# Reading a Charged and Greasy Surface: A Binder for a TusA Family Protein

How does a small protein hold on to a surface where oily side chains sit among charged ones of both signs? Grease rewards close, dry contact, but each buried charge wants a partner of opposite sign. A binder here has to satisfy both demands at once.

The target is a sulfurtransferase TusA family protein from Candidatus Acidulodesulfobacterales; proteins of this family pass sulfur along inside cells. Every structure and every outcome below is computed by a model, not measured.

Target sequence: MAEEKDLENEKPDEILDVVGEVCPNTELMAEKKLSKMKVGQVLEVYTDHEAAIENSFPSMLNKLKYPYYVIKTGPRKYTLKIRKTS

Starting binder sequence: DRRRRRERRYYLFRSEEDEEEYIRQWGKGFLRDVREEARERGIGEGELERFAEEHIERAARRMERLAEDEEEEYFYRRRMRILRRIVRKAINN

Backbone model:
């Protein structure tokens, strides 16, 4: 979908910095932030937790059907962009 | 009773099946991290369950301190209980 491309360059409505957090707190903090956001908004997450990027975030977001995009910004450094669609 | 229904809706998932599968994916990531750290510290397989429990307890305390009210604290404690069960099962299998 065009939304994944748009998501990459879209300014976030909310930012969550969870660098240094590990499972399960990384995922719980993102879930909490998303639950308080409005439908249509974009969350930008910063993390160094590879297991979350490889497994738990995709699992969560695919089940929710939230579009997302992962940007690797360095060794063990990731930016995850999520659109809340429900 | 109304607050109970609201709590379940606040955290994105509408079914317990979907929630439990999500927590199972946490368990995979969690164990990967714990096993990696255990190797780095020379912690043996016989101590892994205790080591994992210590990590879960630390994680639980942090989320409970970040909780905004008692409903959120209960929700995090519930999530951690499920995680403990999944992790113990994974280590012992």
């Amino acid at each position: 979908m065009a939304e994944e491309k748009d998501l990459e360059n879209e300014k976030p409505d909310e930012i969550l910095d969870v660098v240094g957090e590990v499972c399960p707190n990384t995922e719980l903090m993102a879930e909490k932030k998303l639950s308080k956001m409005k439908v249509g908004q974009v969350l930008e997450v910063y993390t160094d937790h590879e297991a979350a990027i490889e497994n738990s975030f995709p699992s969560m977001l695919n089940k929710l059907k939230y579009p997302y995009y992962v940007i690797k910004t360095g060794p063990r450094k990731y930016t995850l962009k999520i659109r809340k669609t429900s | 009773d109304r607050r109970r229904r609201r709590e379940r809706r606040y955290y994105l998932f509408r079914s317990e099946e979907d929630e439990e599968e999500y927590i199972r994916q946490w368990g995979k990531g969690f164990l990967r991290d714990v096993r990696e750290e255990a190797r780095e510290r020379g912690i043996g397989e016989g101590e892994l369950e205790r080591f994992a429990e210590e990590h879960i307890e630390r994680a639980a305390r942090r989320m409970e301190r970040l909780a905004e009210d008692e409903e959120e604290e209960y929700f995090y404690r519930r999530r951690m209980r499920i995680l403990r069960r999944i992790v113990r099962k994974a280590i012992n299998n």

The target's site is mostly helical. Pro24, Leu28, Met29, Leu34, Met60 and Leu64 supply the grease, while Glu27, Glu31, Glu50 and Glu54 bring negative charge and Lys32, Lys36 and Lys63 positive charge. The 93-residue binder meets them with a loop near its start (residues 10 to 13) and three helices. Each step below tests substitutions on the best design so far.

## 1. Tyr11Glu/Phe30Trp/Ala59Thr

What happens when the binder changes in three places at once? Tyr11, in the loop, lies near the target's Glu31. Phe30, on helix 2, rests against Cys23, and Ala59, on helix 3, gives a backbone hydrogen bond to Asn25. The substitutions bring in an acid, a larger aromatic ring and a branched polar side chain.

The result is a large predicted loss, and the best design so far stays as it is. The model finds no placement it trusts, so the new contacts cannot be read. Glu11 would put a negative charge near Glu31, which may contribute, but the three changes are not separated.

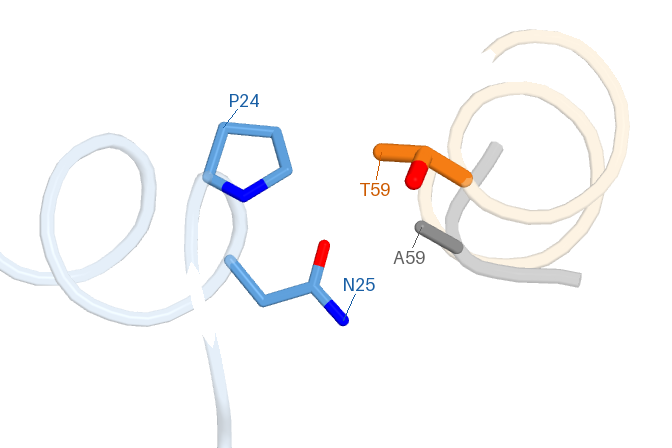
Ala59Thr on the binder, with the old side chain in gray, the new one in orange and the target's Pro24 and Asn25 in blue. Only one of the repeated predictions is pictured each time, with dashes for its possible hydrogen bonds; a bond that most other predictions lack is treated as absent in the text.

## 2. Glu68Phe/Arg79Leu/Leu83Gln

Can grease replace charge at the edge of the interface? The binder's Glu68 forms salt bridges with the target's Lys32 and Lys36, and Arg79 forms one with Glu31. Leu83 rests against Pro24. Here two charged residues become oily and one oily residue becomes polar.

This version is predicted to bind worse and is set aside. Phe68 keeps only a slight contact with Lys32, Leu79 turns to Pro24, and the whole binder shifts, with Trp26 losing its contacts with Glu27 and Leu28. Losing three salt bridges to charged target residues is a likely part of the cost.

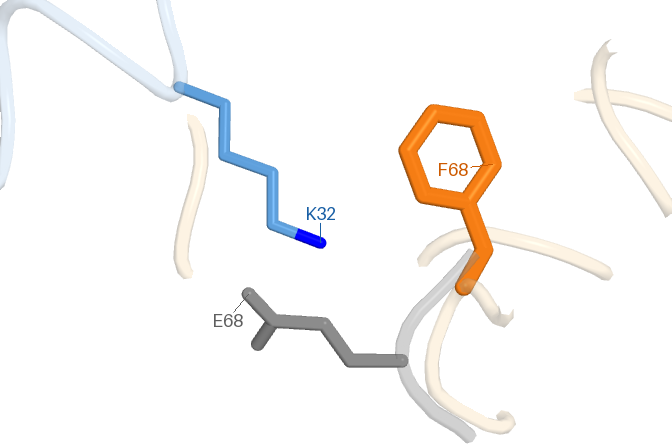
Glu68Phe beside the target's Lys32, with the old binder laid onto the new pose.

## 3. Leu12Gly

How much does one loop leucine matter? Leu12 reaches the target's Glu31, Leu34, Ser35 and Leu64. Glycine has no side chain to offer them.

The model sees practically no change, so Leu12 is kept. Gly12 makes no lasting contact, yet the binder's Tyr22 now hydrogen-bonds to Glu31 and rests against it. That new contact may offset the lost grease.

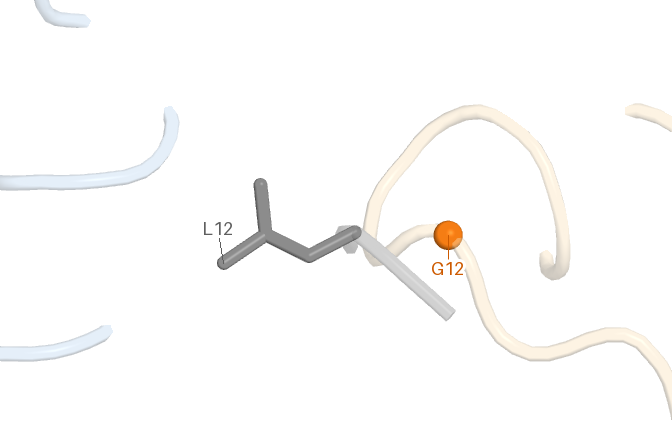
Leu12Gly, with the old binder laid onto the new pose and no target residue close enough to be drawn.

## 4. Glu36Asp

Does shortening an acid on helix 2 register at all? Glu36 has no steady contact with the target, and aspartate carries the same charge on a shorter side chain.

Predicted binding is about level, and the design goes on with Glu36. Asp36 makes no steady contact either. With the charge kept and no contact at stake, a flat result is unsurprising.

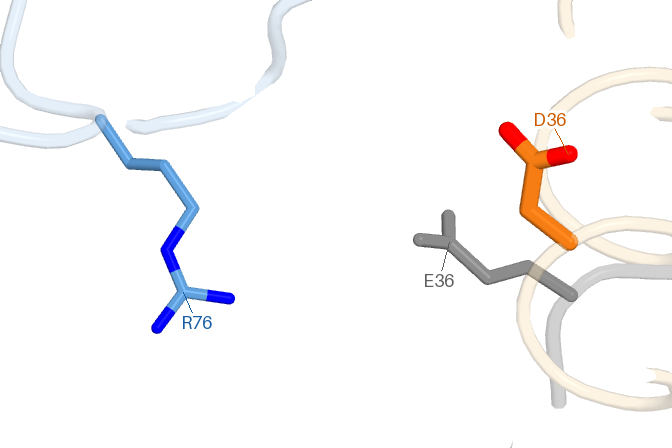
Glu36Asp on the binder, with the target's Arg76.

## 5. Tyr11Ser

What if the loop's Tyr11 becomes small instead of acidic? The tyrosine only grazes the target's Glu31, and serine swaps its bulky ring for a short polar group.

By the model, the design is now more likely to bind, and Ser11 is carried forward. Ser11 itself still only grazes Glu31, but the neighboring Leu12 gains a backbone hydrogen bond to that residue. Glu68 and Glu72 lose their packing against Lys32, though not their salt bridges. A smaller side chain may let the loop settle closer.

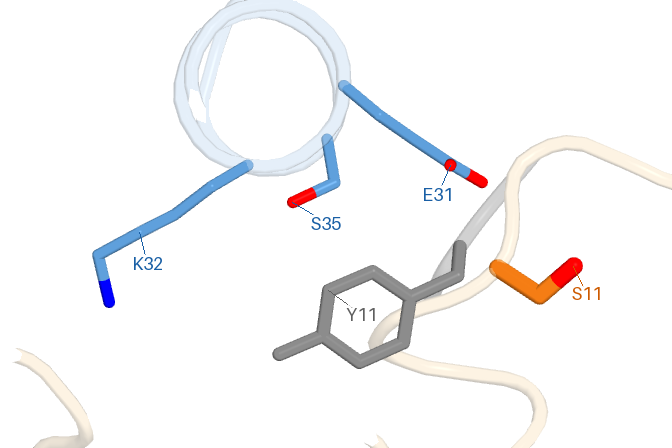
Tyr11Ser near the target's Glu31, Lys32 and Ser35.

## 6. Leu12Asn/Gly29Val/Arg79His

Does Leu12 tolerate a polar replacement when two helix positions change with it? Leu12 now holds Glu31 through its backbone as well as covering Leu34, Ser35 and Leu64. Gly29 lies close to the target's Cys23 and Ala51, and Arg79 pairs with Glu31.

The predicted loss is large, and none of the three is kept. No trustworthy placement emerges, so no contact can be compared. Asparagine suits an oily pocket poorly, and valine adds bulk where glycine had none; either could matter, but the set cannot say which.

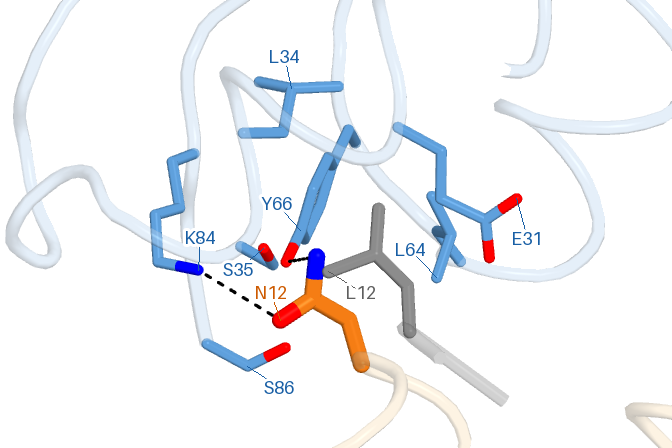
Leu12Asn on the binder, with the target's Glu31, Leu34, Ser35, Leu64, Tyr66, Lys84 and Ser86.

## 7. Arg9Leu/Glu21Gln/Arg62Gln

What becomes of the interface when three charges are neutralized? The binder's Arg9 lies near the target's Ser35, its Glu21 pairs with Lys63, and its Arg62 pairs with the target's own Glu21.

The design is less likely to bind, by the model, and the best design so far stands. Leu9 and Gln21 make no steady contact, while Gln62 hydrogen-bonds to the target's Glu21 and Asn25. The binder's Glu36 gains a salt bridge with Arg76, but Phe13 loses Leu64. Two salt bridges are gone, and the new one seems not to make up for them.

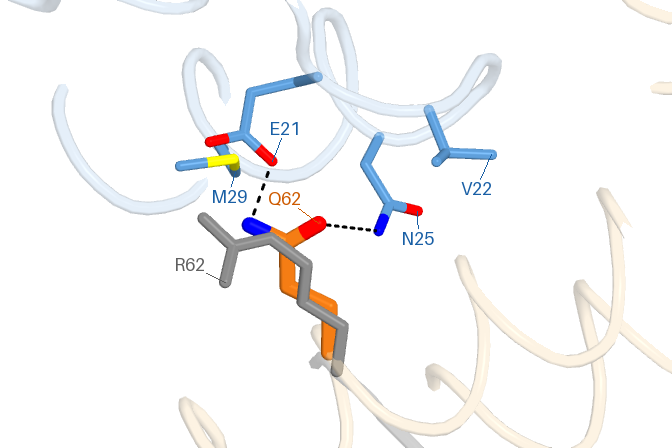
Arg62Gln on the binder, with the target's Glu21, Val22, Asn25 and Met29.

## 8. Leu12Glu/Asp18Ile/Glu72Ser

Can charge move from the helices into the loop? Leu12 covers the oily patch and holds Glu31, Asp18 on helix 2 pairs with Lys63, and Glu72 on helix 4 pairs with Lys32. The substitutions put an acid in the loop and remove one from each helix.

A predicted loss follows, and the three are dropped. The binder shifts, Glu12 and Ile18 make no steady contact, and Ser72 only skims Lys32 and Lys36. Tyr22 picks up Glu31 and Lys63, but Phe13 loses Lys63 and Leu64. Placing an acid near Glu31 while removing partners for two lysines fits the result.

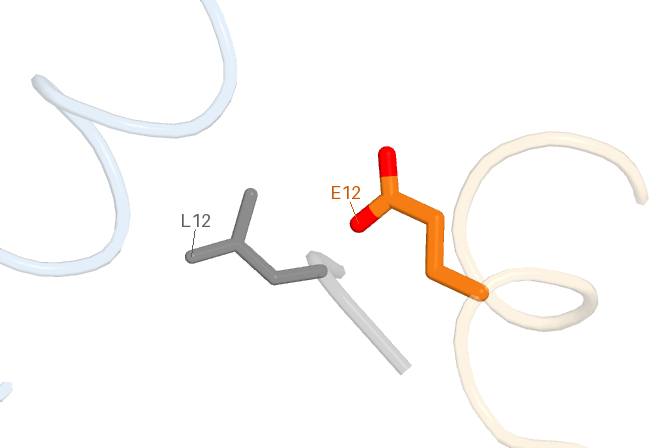
Leu12Glu, with the old binder laid onto the new pose and no target residue close enough to be drawn.

## 9. Phe13Ile

Does the loop need an aromatic ring at position 13? Phe13 rests against the target's Met60, Lys63 and Leu64. Isoleucine is still oily, but smaller.

The model predicts a gain, so Ile13 joins Ser11 in the best design so far. Surprisingly, Ile13 gives up all three contacts and only brushes Glu31. Ser11 gains a hydrogen bond to Glu31, and Glu72 again packs against Lys32. The smaller side chain may ease the fit of the loop, though the contacts explain this only in part.

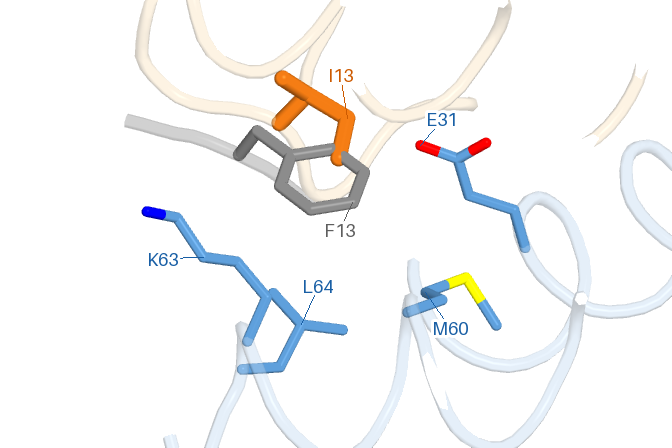
Phe13Ile near the target's Glu31, Met60, Lys63 and Leu64.

## 10. Tyr76Trp

Would a larger aromatic side chain on helix 4 hold better? Tyr76 rests against the target's Leu28, and tryptophan offers more surface.

The prediction hardly moves, and Tyr76 stays. Trp76 does reach farther, touching Leu28, Glu31 and Lys32, but the binder shifts. Ser11 and Leu12 lose their hydrogen bonds to Glu31, and Asp18 loses its packing against Lys63. The added contact and the lost ones may roughly cancel.

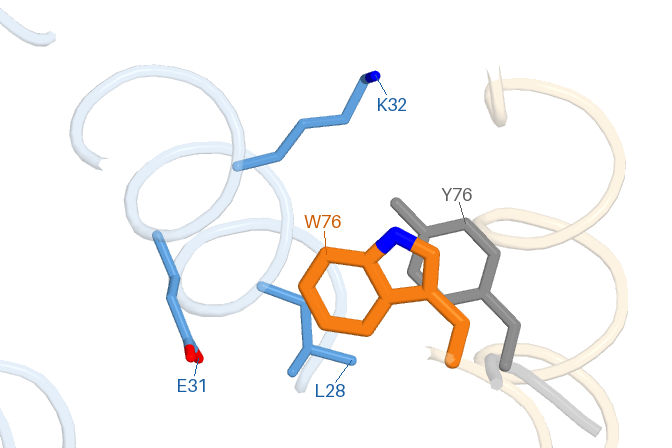
Tyr76Trp on the binder, with the target's Leu28, Glu31 and Lys32.

## 11. Ser11Phe/Asp18Asn/Met80Leu

What do a bulky ring at position 11, a neutral side chain at 18 and a reshaped oily one at 80 do together? Ser11 hydrogen-bonds to Glu31 and, through its backbone, to Ser35. Asp18 pairs with Lys63, and Met80 rests against Pro24.

Together they are predicted to bind worse, and none is adopted. Phe11 merely grazes Glu31, Asn18 loses Lys63, and Leu80 moves from Pro24 to Leu28. Tyr22 gains contacts with Glu31 and Lys63, while Ala59 loses its backbone bond to Asn25. Asparagine has no charge to pair with Lys63, a plausible part of the loss.

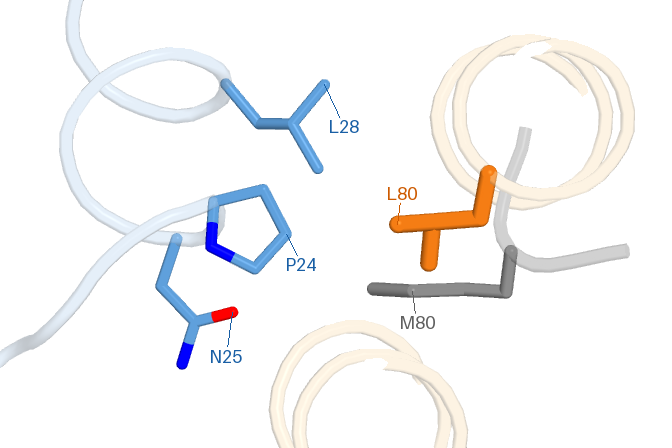
Met80Leu on the binder, with the target's Pro24, Asn25 and Leu28.

## 12. Asp33Asn/Arg62His/Glu68Asp

How do three milder changes behave at polar contacts? Asp33 hydrogen-bonds to the target's His49, Arg62 pairs with its Glu21, and Glu68 pairs with Lys32 and Lys36.

Predicted binding stays about where it was, and the earlier residues remain. Asn33 keeps its bond to His49, and Asp68 keeps both salt bridges. His62 trades Glu21 for a hydrogen bond to Asn25. With most of the polar partners still satisfied, little change is reasonable.

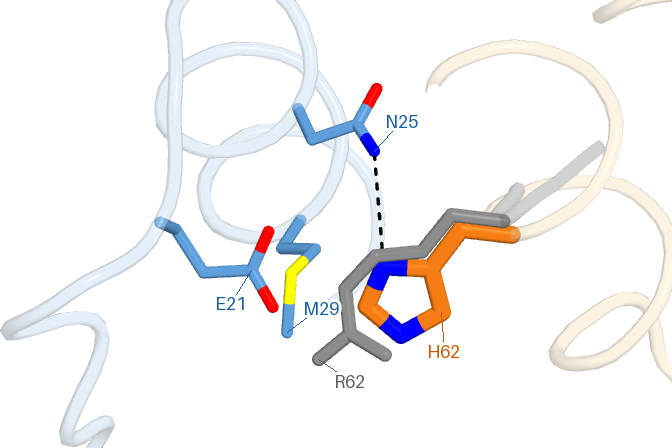
Arg62His on the binder, with the target's Glu21, Asn25 and Met29.

## 13. Tyr10Thr

Is Tyr10 as replaceable as its neighbor Tyr11? It lies near the target's Glu31, Lys32 and Ser35 without firm contact. Threonine is smaller and has no ring.

By the model, the design becomes far less likely to bind, and Tyr10 stays. Thr10 reaches only Ser35, and Ser11 loses its hydrogen bond to Glu31. Glu68, Glu72 and Arg79 all gain contacts, so the contacts do not account for so large a loss. The missing aromatic bulk may matter to the loop itself.

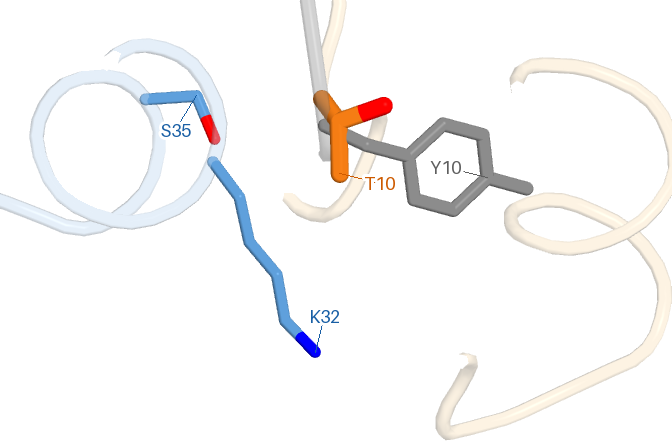
Tyr10Thr near the target's Lys32 and Ser35.

## 14. Leu12Ile/Ile13Glu/Arg62Glu

What if the loop's leucine changes shape while two acids arrive nearby and on helix 3? Leu12 covers Leu34, Ser35, Leu64 and Tyr66 and holds Glu31. Ile13 brushes Glu31, and Arg62 pairs with the target's Glu21.

The predicted loss is large, and the trio is rejected. The binder shifts, Ile12 and Glu13 make no steady contact, and Glu62 rests against Asn25. Ser11 loses Glu31, and Ala59 loses its backbone bond to Asn25. Acids near the target's Glu31 and Glu21 invite repulsion, though the share of each change is unknown.

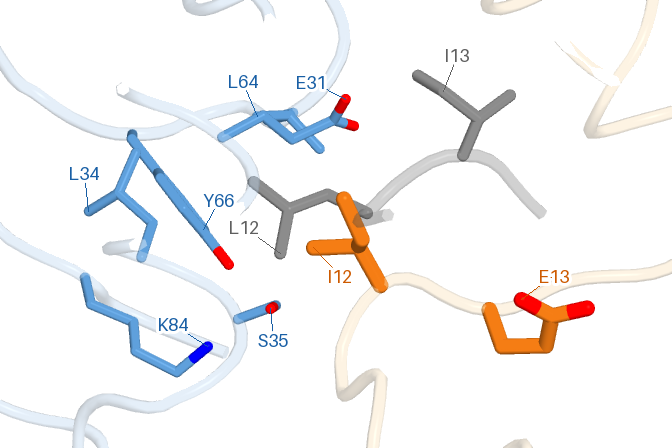
Leu12Ile and Ile13Glu on the binder, with the target's Glu31, Leu34, Ser35, Leu64, Tyr66 and Lys84.

## 15. Leu12Phe

Could a bigger oily side chain fill the loop's pocket better than Leu12? The leucine touches Glu31, Leu34, Ser35, Leu64 and Tyr66, and its backbone bonds to Glu31.

Phenylalanine brings a predicted loss, so Leu12 remains. Phe12 keeps Leu34 and Leu64 but gives up the other contacts, including the backbone bond. The larger ring probably fits less well here.

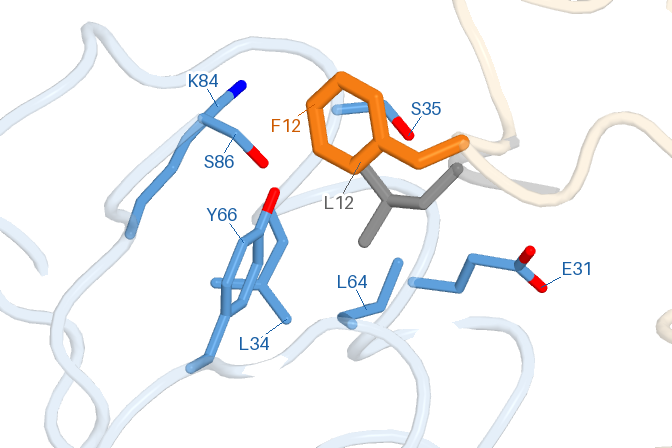
Leu12Phe on the binder, with the target's Glu31, Leu34, Ser35, Leu64, Tyr66, Lys84 and Ser86.

## 16. Arg9Lys/Tyr22Val/Gly44Ser

What follows when a tyrosine on helix 2 shrinks to valine, alongside two loop changes? Tyr22 rests against Met60. Arg9 lies near Lys32, Ser35 and Lys36, and Gly44 has no steady contact.

The predicted gain is large, and all three substitutions are carried forward. Val22 touches both Met60 and Lys63. Gln25 gains hydrogen bonds to Asn55 through both backbone and side chain, and the side chain of Trp26 bonds to the backbone of Ser56. Ser11 loses its bond to Glu31, and Glu72 its packing against Lys32. The smaller valine may let helix 2 sit closer, but the three changes are untested apart.

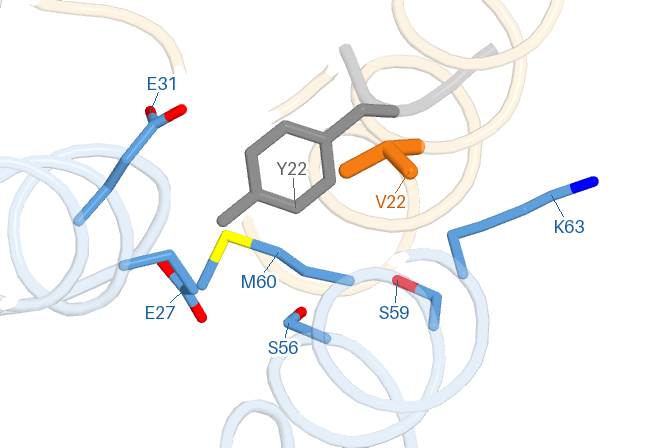
Tyr22Val on the binder, with the target's Glu27, Glu31, Ser56, Ser59, Met60 and Lys63.

## The final design

The overall best is the design from this last step, carrying Arg9Lys, Tyr11Ser, Phe13Ile, Tyr22Val and Gly44Ser. It is predicted to bind far better than the start, with a confident modelled interface.

Final binder sequence: DRRRRRERKYSLIRSEEDEEEVIRQWGKGFLRDVREEARERGISEGELERFAEEHIERAARRMERLAEDEEEEYFYRRRMRILRRIVRKAINN

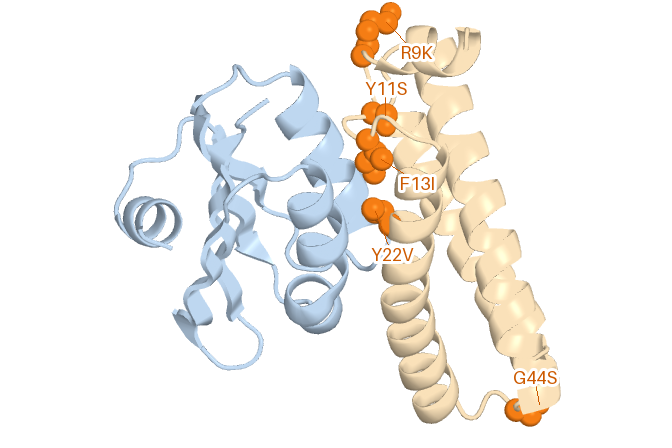
The whole final complex, with the target in pale blue, the binder in pale orange and the side chains that differ from the start as orange spheres.

## What this target wants from a binder

The predictions favor a compact loop. Position 10 wants its tyrosine, position 11 a small serine, and position 13 isoleucine over phenylalanine. At position 12, leucine suits the patch around Leu34 and Leu64: phenylalanine alone is worse, and asparagine, glutamate and isoleucine appear only in losing sets. Glycine came out level, but before Ser11 was in place.

On helix 2, a small oily residue at position 22 looks promising, though it arrived with two other changes. Trp26, never varied here, covers Pro24, Leu28 and Met60 in the final model, while Gln25 holds Asn55.

Around the grease, charge should answer charge. The predictions favor acids at 18, 68 and 72 facing the target's lysines, and arginine at 79 facing Glu31. Position 68 accepts either acid within a level set. Arginine at 62 pairs with the target's Glu21; histidine passes in that same set, while glutamine and glutamate occur only in losing ones.

What to avoid, then, is extra bulk at 11 to 13, new acids near Glu31, and the loss of several salt bridges at once. Much of this rests on combined changes, so single substitutions at 18, 22, 62 and 79 would teach the most next.